Scientist: The target is acylphosphatase from an unclassified Candidatus Kentron.

Target sequence: MIISRRCFVSGRVQGVYFRASTHDKAAELGVSAQAVNLADGRVRVSIQGEAAQVALLERWLWEGPPLARVDHVECAEVAPPK

Starting minibinder: SREGETEEERRDREAMETAQDHFAQLLEALEAVRKDKGLTRAERRAKVQILQTYFRRALAKAKKKSAKAARWLLRKRPQFLRAVRKALAQ

Folding the sequences together gives this model.
């Protein structure tokens, strides 16, 4: 079953190749992800895919790329994009 | 999703968009390293080495998907290397 999740990633997560690393990890896991920098310094990640693979990407968001320092990840299920 | 687009054209367009977006993010990360006056010389070198690895990975992924995207990244390599030198000079 395809689900849609939206996550907010806090920490030193902008300017550290976070969005590109998320895209690469999502492709590796077989899910879709769109990551954007927010004005408040967070990164918002929208994820679509099979529930198990989405959960794996969510777990990875707590690690991020080596240059990042991830302090918190908050995710919730949302309506699928149109 | 473009009307009339072949699968090959779609693959090239998507690979090109990814290459361009990831390249811009590499330059952004190198600029952040350049501007960070709190980094030691060793920390600066380590962060730049990670970003050089990311450029090589981006090129490798582009080569698997689209010759056009790979050629675009190769043409940008001098710009990338200039940004590396600037980041290390601090």
């Amino acid at each position: 079953m395809i689900i849609s999740r939206r996550c907010f990633v806090s920490g030193r997560v902008q300017g550290v190749y976070f969005r590109a690393s998320t895209h690469d990890k999502a492709a590796e896991l077989g899910v879709s992800a769109q990551a954007v920098n927010l004005a408040d310094g967070r990164v918002r990640v929208s994820i679509q895919g099979e529930a198990a693979q989405v959960a794996l990407l969510e777990r990875w968001l707590w690690e991020g790329p080596p240059l990042a320092r991830v302090d918190h990840v908050e995710c919730a299920e949302v309506a699928p994009p149109k | 999703s473009r009307e009339g687009e072949t699968e090959e054209e779609r693959r090239d367009r998507e690979a090109m968009e990814t290459a361009q977006d990831h390249f811009a993010q590499l330059l952004e990360a190198l600029e952040a390293v350049r501007k960070d006056k709190g980094l030691t010389r060793a920390e600066r070198r380590a962060k730049v080495q990670i970003l050089q690895t990311y450029f090589r990975r981006a090129l490798a992924k582009a080569k698997k998907k689209s010759a056009k995207a790979a050629r675009w990244l190769l043409r940008k390599r001098p710009q990338f290397l200039r940004a590396v030198r600037k980041a290390l000079a601090q």

Colleague: All structures and binding changes here are computed predictions, not measurements.

Scientist: The first candidate is T18I/A58I. Binder T18, on helix 1, grazes target H23, and binder A58, on helix 2, grazes target Y17. Is that a gain, a loss, or neutral for binding?

Colleague: A predicted gain, making it the incumbent, the design we build on. I18 now rests against target H23, and I58 against target Y17. The larger hydrophobic side chains probably fill space beside those rings, though neither can be credited alone.

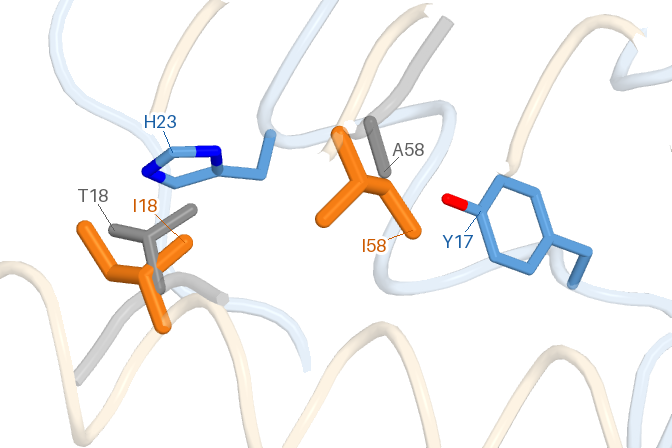
T18I/A58I beside target Y17 and H23, with old side chains gray, new ones orange and target residues blue. These views use one predicted model apiece and draw its polar contacts as dashes; the text counts only contacts that most of the models share.

Scientist: Say we engineer in Q25I/L26A. Binder Q25 lies against target Y17, R19 and A20, hydrogen-bonding to the A20 backbone, and binder L26 also touches Y17. Gain, loss, or no real change?

Colleague: A large predicted loss. No reliable binding arrangement emerges. Removing the glutamine's amide and shortening the leucine could both contribute.

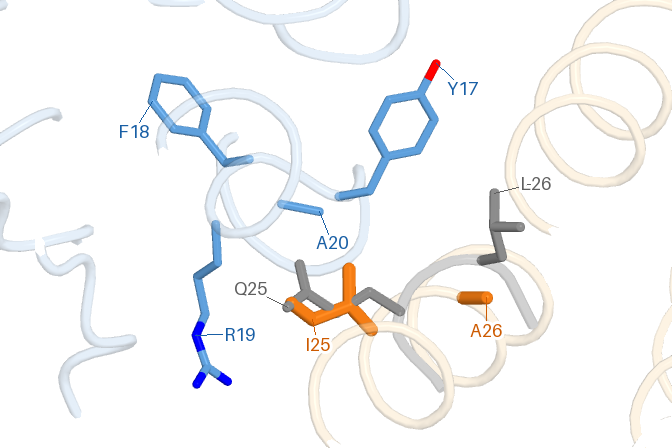
Q25I/L26A with target Y17, F18, R19 and A20.

Scientist: Binder K61, on helix 2, forms a salt bridge with target D24. Is K61Y positive, negative, or null for affinity?

Colleague: Strongly negative, by prediction. Tyrosine finds no lasting contact, and losing the positive charge opposite that aspartate probably explains the drop.

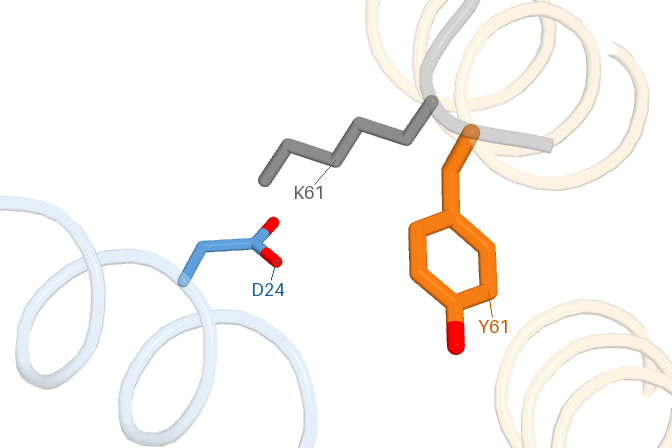
K61Y with target D24.

Scientist: Would Q25Y/E28S help or hurt? Binder Q25 holds the target's A20 backbone, and binder E28 sits against G15 in a target loop.

Colleague: It is predicted to hurt badly. The binder cannot be placed with confidence. Tyrosine may be too bulky for the glutamine's site, but the serine's effect can't be separated out.

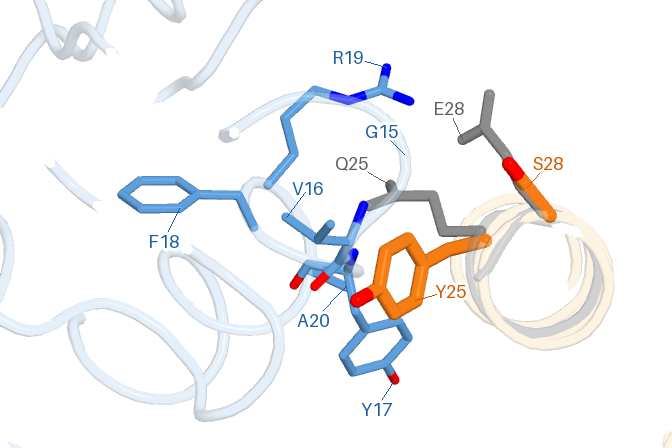
Q25Y/E28S overlaid on the incumbent's pose, with target G15 through A20.

Scientist: Binder H22 touches A20 and H23 on the target's helix, while binder K68, on helix 3, has no regular target partner. What is the expected affinity change for H22E/K68R?

Colleague: A decrease. E22 keeps target A20 but brings negative charge near target D24, suggesting repulsion. Binder positions 18 and 22 both lose target H23, and R68 stays unengaged.

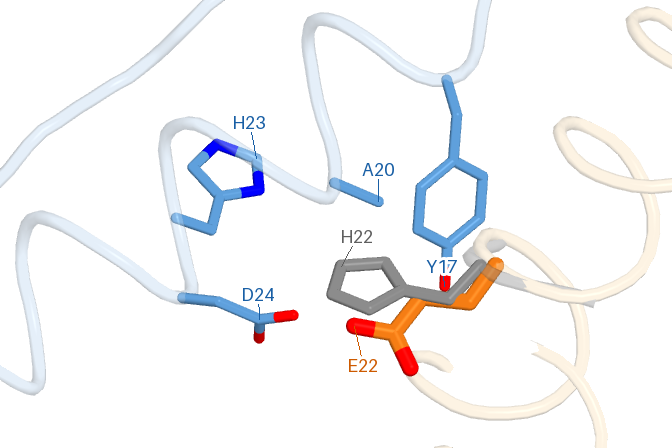
H22E with target Y17, A20, H23 and D24.

Scientist: H22Y/K61N replaces that same histidine and the lysine paired with target D24. Would you label it gain, loss, or neutral?

Colleague: A computed loss. Y22 keeps target A20 and H23 and hydrogen-bonds to D24. However, the salt bridge goes and binder I18 leaves target H23, which apparently outweighs the new bond.

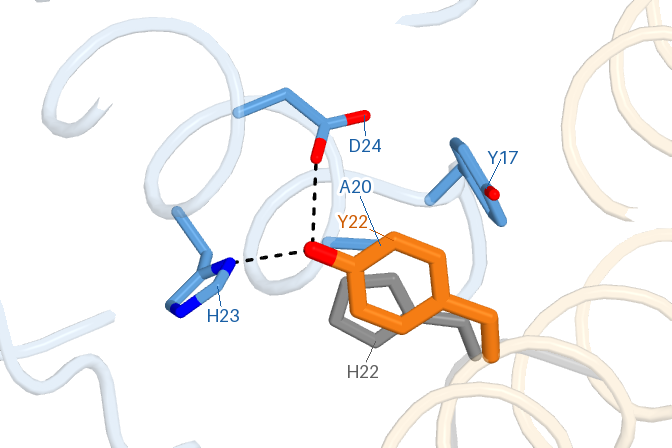
H22Y with target Y17, A20, H23 and D24.

Scientist: Say we introduce Q25I/I50L, replacing the backbone-bonding glutamine and a helix 2 isoleucine touching target L67. Gain, loss, or no real change?

Colleague: A large modelled loss. I25 still meets target Y17, R19 and A20, and L50 reaches target P66 as well as L67. Isoleucine's side chain cannot hydrogen-bond, so packing alone seems insufficient at 25.

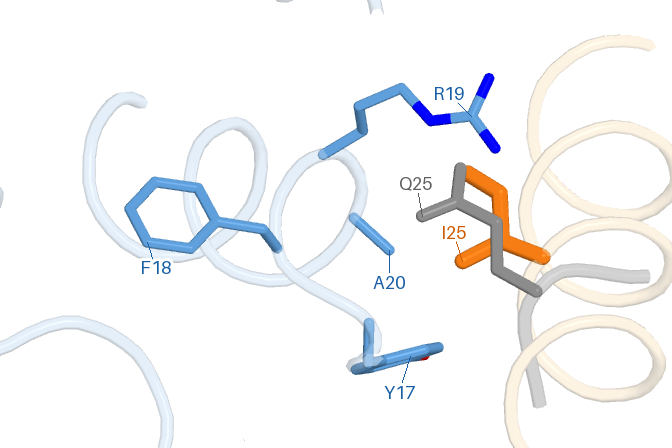
Q25I with target Y17, F18, R19 and A20.

Scientist: Rate L26F/R57F as positive, negative, or null. Binder L26 leans on target Y17, while binder R57 has no consistent contact.

Colleague: Strongly negative, most likely, as no dependable complex is predicted. Phenylalanine may crowd target Y17, though either replacement could be responsible.

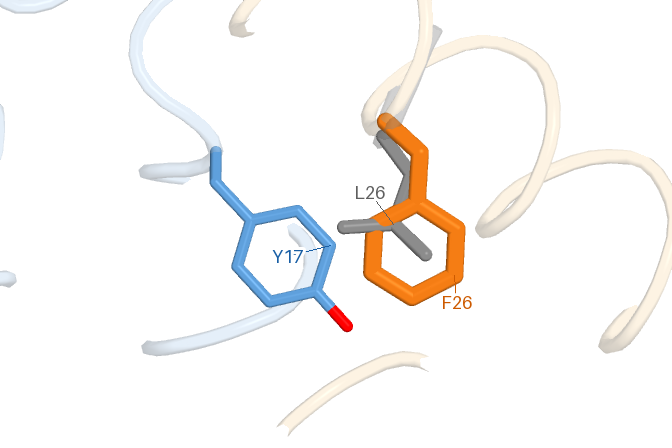
L26F with target Y17.

Scientist: Binder A29 skims target G15, V16 and Y17, and binder K61 pairs with target D24. Would A29L/K61L help or hurt?

Colleague: Hurt severely, the prediction says, leaving no convincing pose. Leucine cannot form the salt bridge, and there may be little room for it at 29.

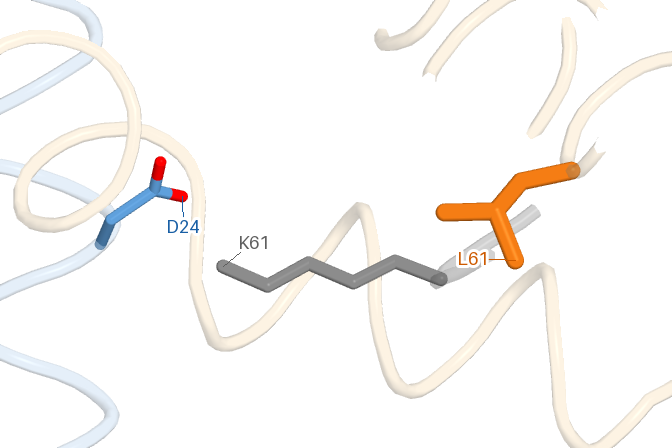
K61L overlaid on the incumbent's pose, with target D24.

Scientist: Neither D36, in a binder loop, nor binder K68 steadily touches the target. What affinity change is expected for D36E/K68R?

Colleague: An increase, so both join T18I/A58I in the incumbent. Neither new residue engages the target, and binder K47 loses contact with target L67. The contacts don't explain this gain.

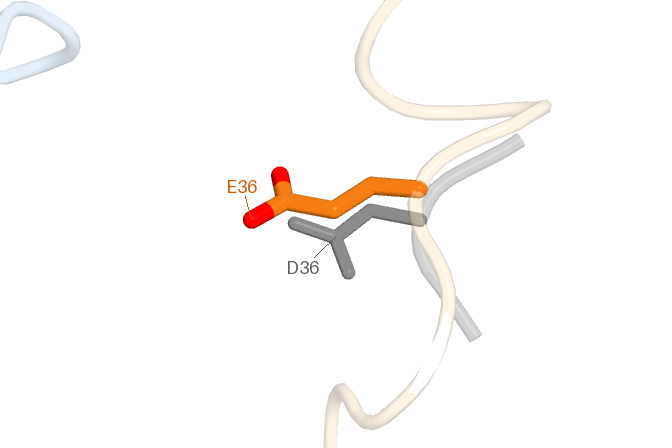
D36E, with no target residue close enough to draw.

Scientist: In this incumbent, binder E28 touches target G15 and forms a salt bridge with target R19. Label E28L as gain, loss, or neutral.

Colleague: A predicted loss. Leucine only brushes G15 and cannot pair with the arginine, so an acidic side chain appears to suit this spot.

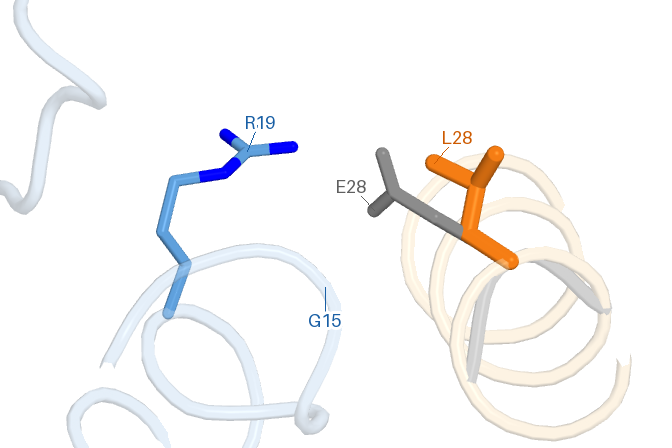
E28L with target G15 and R19.

Scientist: Say we make H22R/Q25D, changing the histidine against target A20 and H23 and the glutamine bonded to the A20 backbone. Gain, loss, or no real change?

Colleague: A large computed loss, despite new salt bridges from R22 to target D24 and from D25 to target R19. The backbone bond disappears, and binder I18, A29 and I50 lose target H23, V16 and P66, respectively. Charge pairing seemingly cannot replace that close fit.

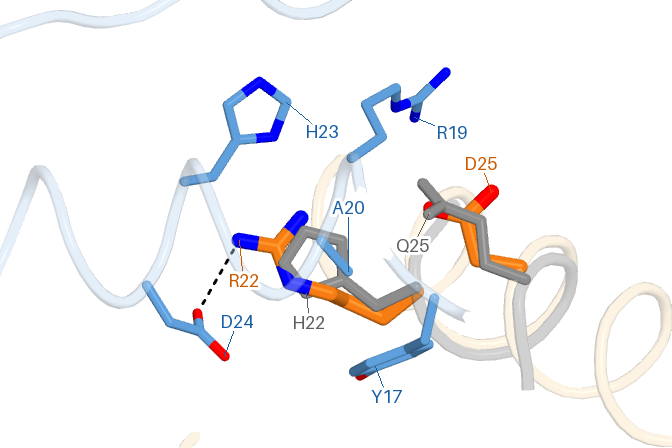
H22R/Q25D with target Y17, R19, A20, H23 and D24.

Scientist: Q25V changes only that glutamine, nestled against target Y17, R19 and A20. Positive, negative, or null?

Colleague: Strongly negative in the prediction, with no trustworthy placement of the binder. This isolates position 25, where short, branched valine presumably lacks both the reach and the hydrogen bond needed.

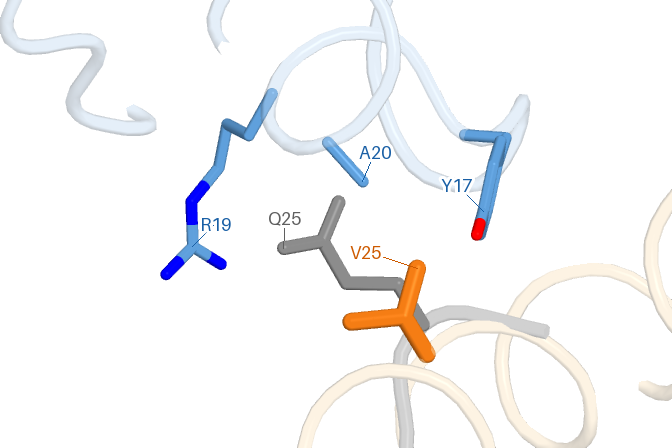
Q25V with target Y17, R19 and A20.

Scientist: Would H22A/I58L help or hurt? Binder H22 contacts target A20 and H23, while binder I58 now only grazes target Y17.

Colleague: It is expected to hurt. A22 touches target Y17 instead, and L58 remains marginal. Binder K47 regains target L67, but binder I50 loses it, I18 loses target H23, and E28 loses its salt bridge. The binder may be sitting differently.

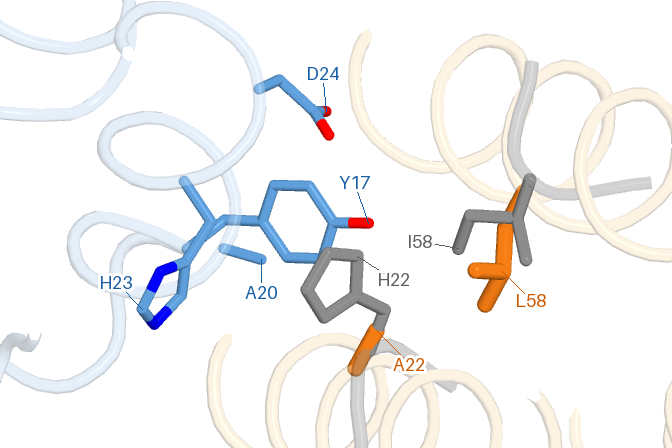
H22A/I58L with target Y17, A20, H23 and D24.

Scientist: Binder A32, on helix 1, just reaches target G15. What is the expected affinity change for A32N?

Colleague: An increase, and this candidate becomes the incumbent. N32 hydrogen-bonds to the target's G15 backbone, and binder K47 returns to target L67. Glycine leaves its backbone accessible, which probably suits a small amide.

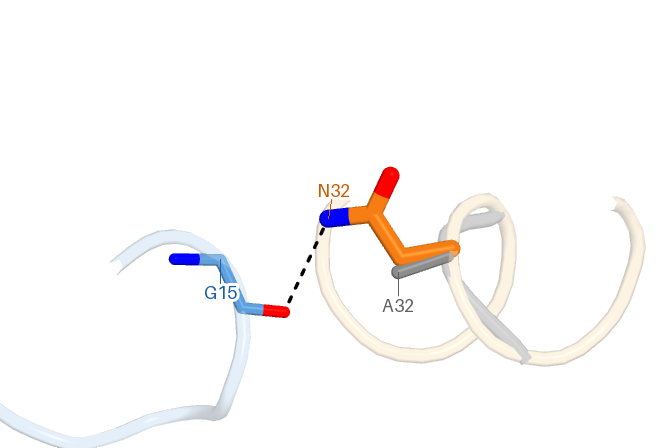
A32N with target G15.

Scientist: Binder I18 and H22 both touch target H23, with H22 also on target A20. Is I18H/H22I a gain, a loss, or neutral?

Colleague: A modelled loss. H18 makes no lasting contact, and I22 meets target Y17 and A20. Binder A29 also loses target V16, and K61 its salt bridge. Letting go of target H23 may loosen the wider interface.

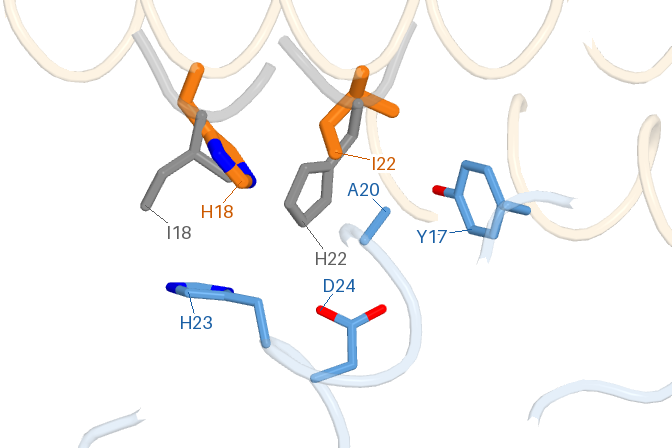
I18H/H22I with target Y17, A20, H23 and D24.

Scientist: Say we engineer in A29W/Y54W. Binder A29 rests on target V16, and binder Y54 on target Y17. Gain, loss, or no real change?

Colleague: A large predicted loss, without a credible bound structure. Either tryptophan could be too big to fit against this target loop.

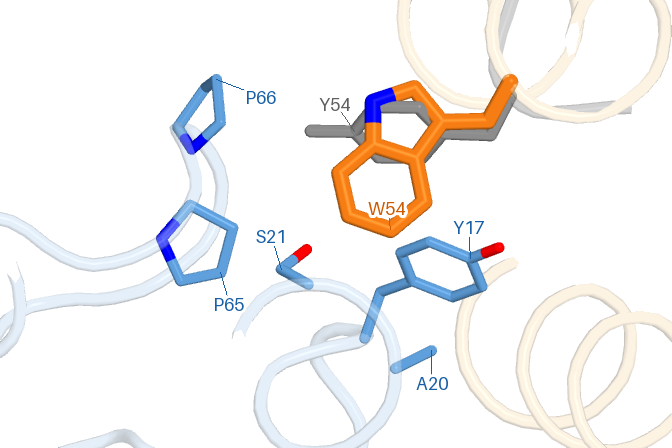
Y54W overlaid on the incumbent's pose, with target Y17, A20, S21, P65 and P66.

Scientist: H22Q/Y54F replaces the histidine on target A20 and H23 and the tyrosine on target Y17. Positive, negative, or null?

Colleague: Null, most likely: predicted binding is about the same, so the incumbent stays. Q22 keeps target A20 and hydrogen-bonds to D24, perhaps offsetting its lost H23 contact. F54 touches target Y17 and P66, suggesting the hydroxyl is dispensable, though opposing effects could cancel.

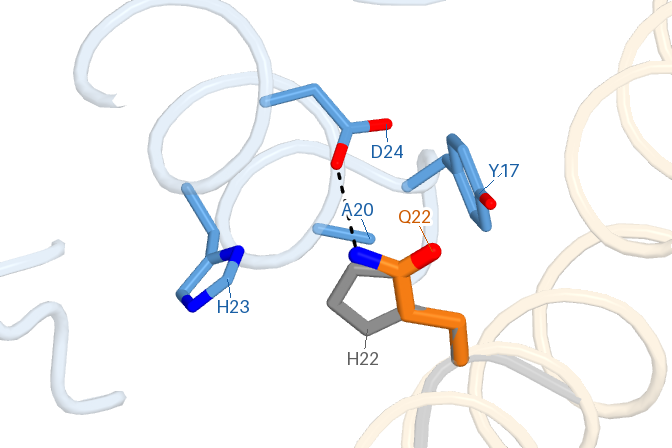
H22Q with target Y17, A20, H23 and D24.

Scientist: Which design is best overall?

Colleague: The one carrying T18I/A32N/D36E/A58I/K68R. It is predicted to bind far better than the start, with a confidently modelled interface.

Final sequence: SREGETEEERRDREAMEIAQDHFAQLLEALENVRKEKGLTRAERRAKVQILQTYFRRILAKAKKKSARAARWLLRKRPQFLRAVRKALAQ

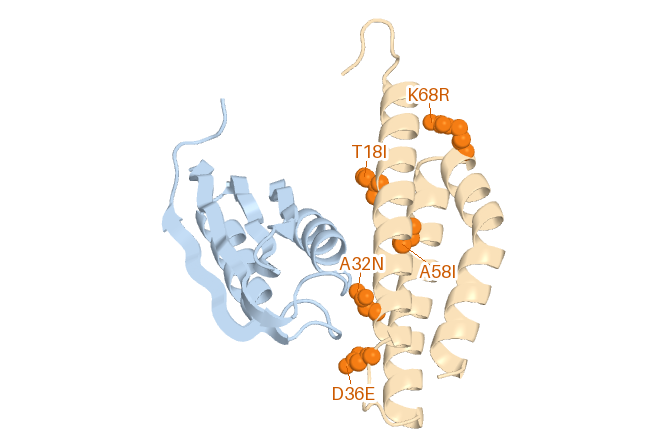
The final complex, with the target pale blue, the binder pale orange and side chains changed from the start as orange spheres.

Scientist: So what does this target want from a binder?

Colleague: The predictions favor amides that reach the target's backbone: binder Q25 at target A20, and binder N32 at target G15. Every candidate replacing Q25 fares far worse. They also favor complementary charges, with binder E28 opposite target R19 and binder K61 opposite target D24.

Around these, they favor close packing: binder L26 and an aromatic ring at 54 against target Y17, small A29 against target V16, and aliphatic I50 and L51 at the target's P66–L67 loop. Binder I18 and H22 cover target H23, with glutamine tolerated at 22 alongside Y54F.

They argue against trading the polar anchors for hydrophobic residues, placing an acid near target D24, or gaining salt bridges at the expense of fit. Extra bulk at binder positions 26, 29 and 54 also looks risky, though that evidence comes only from paired replacements.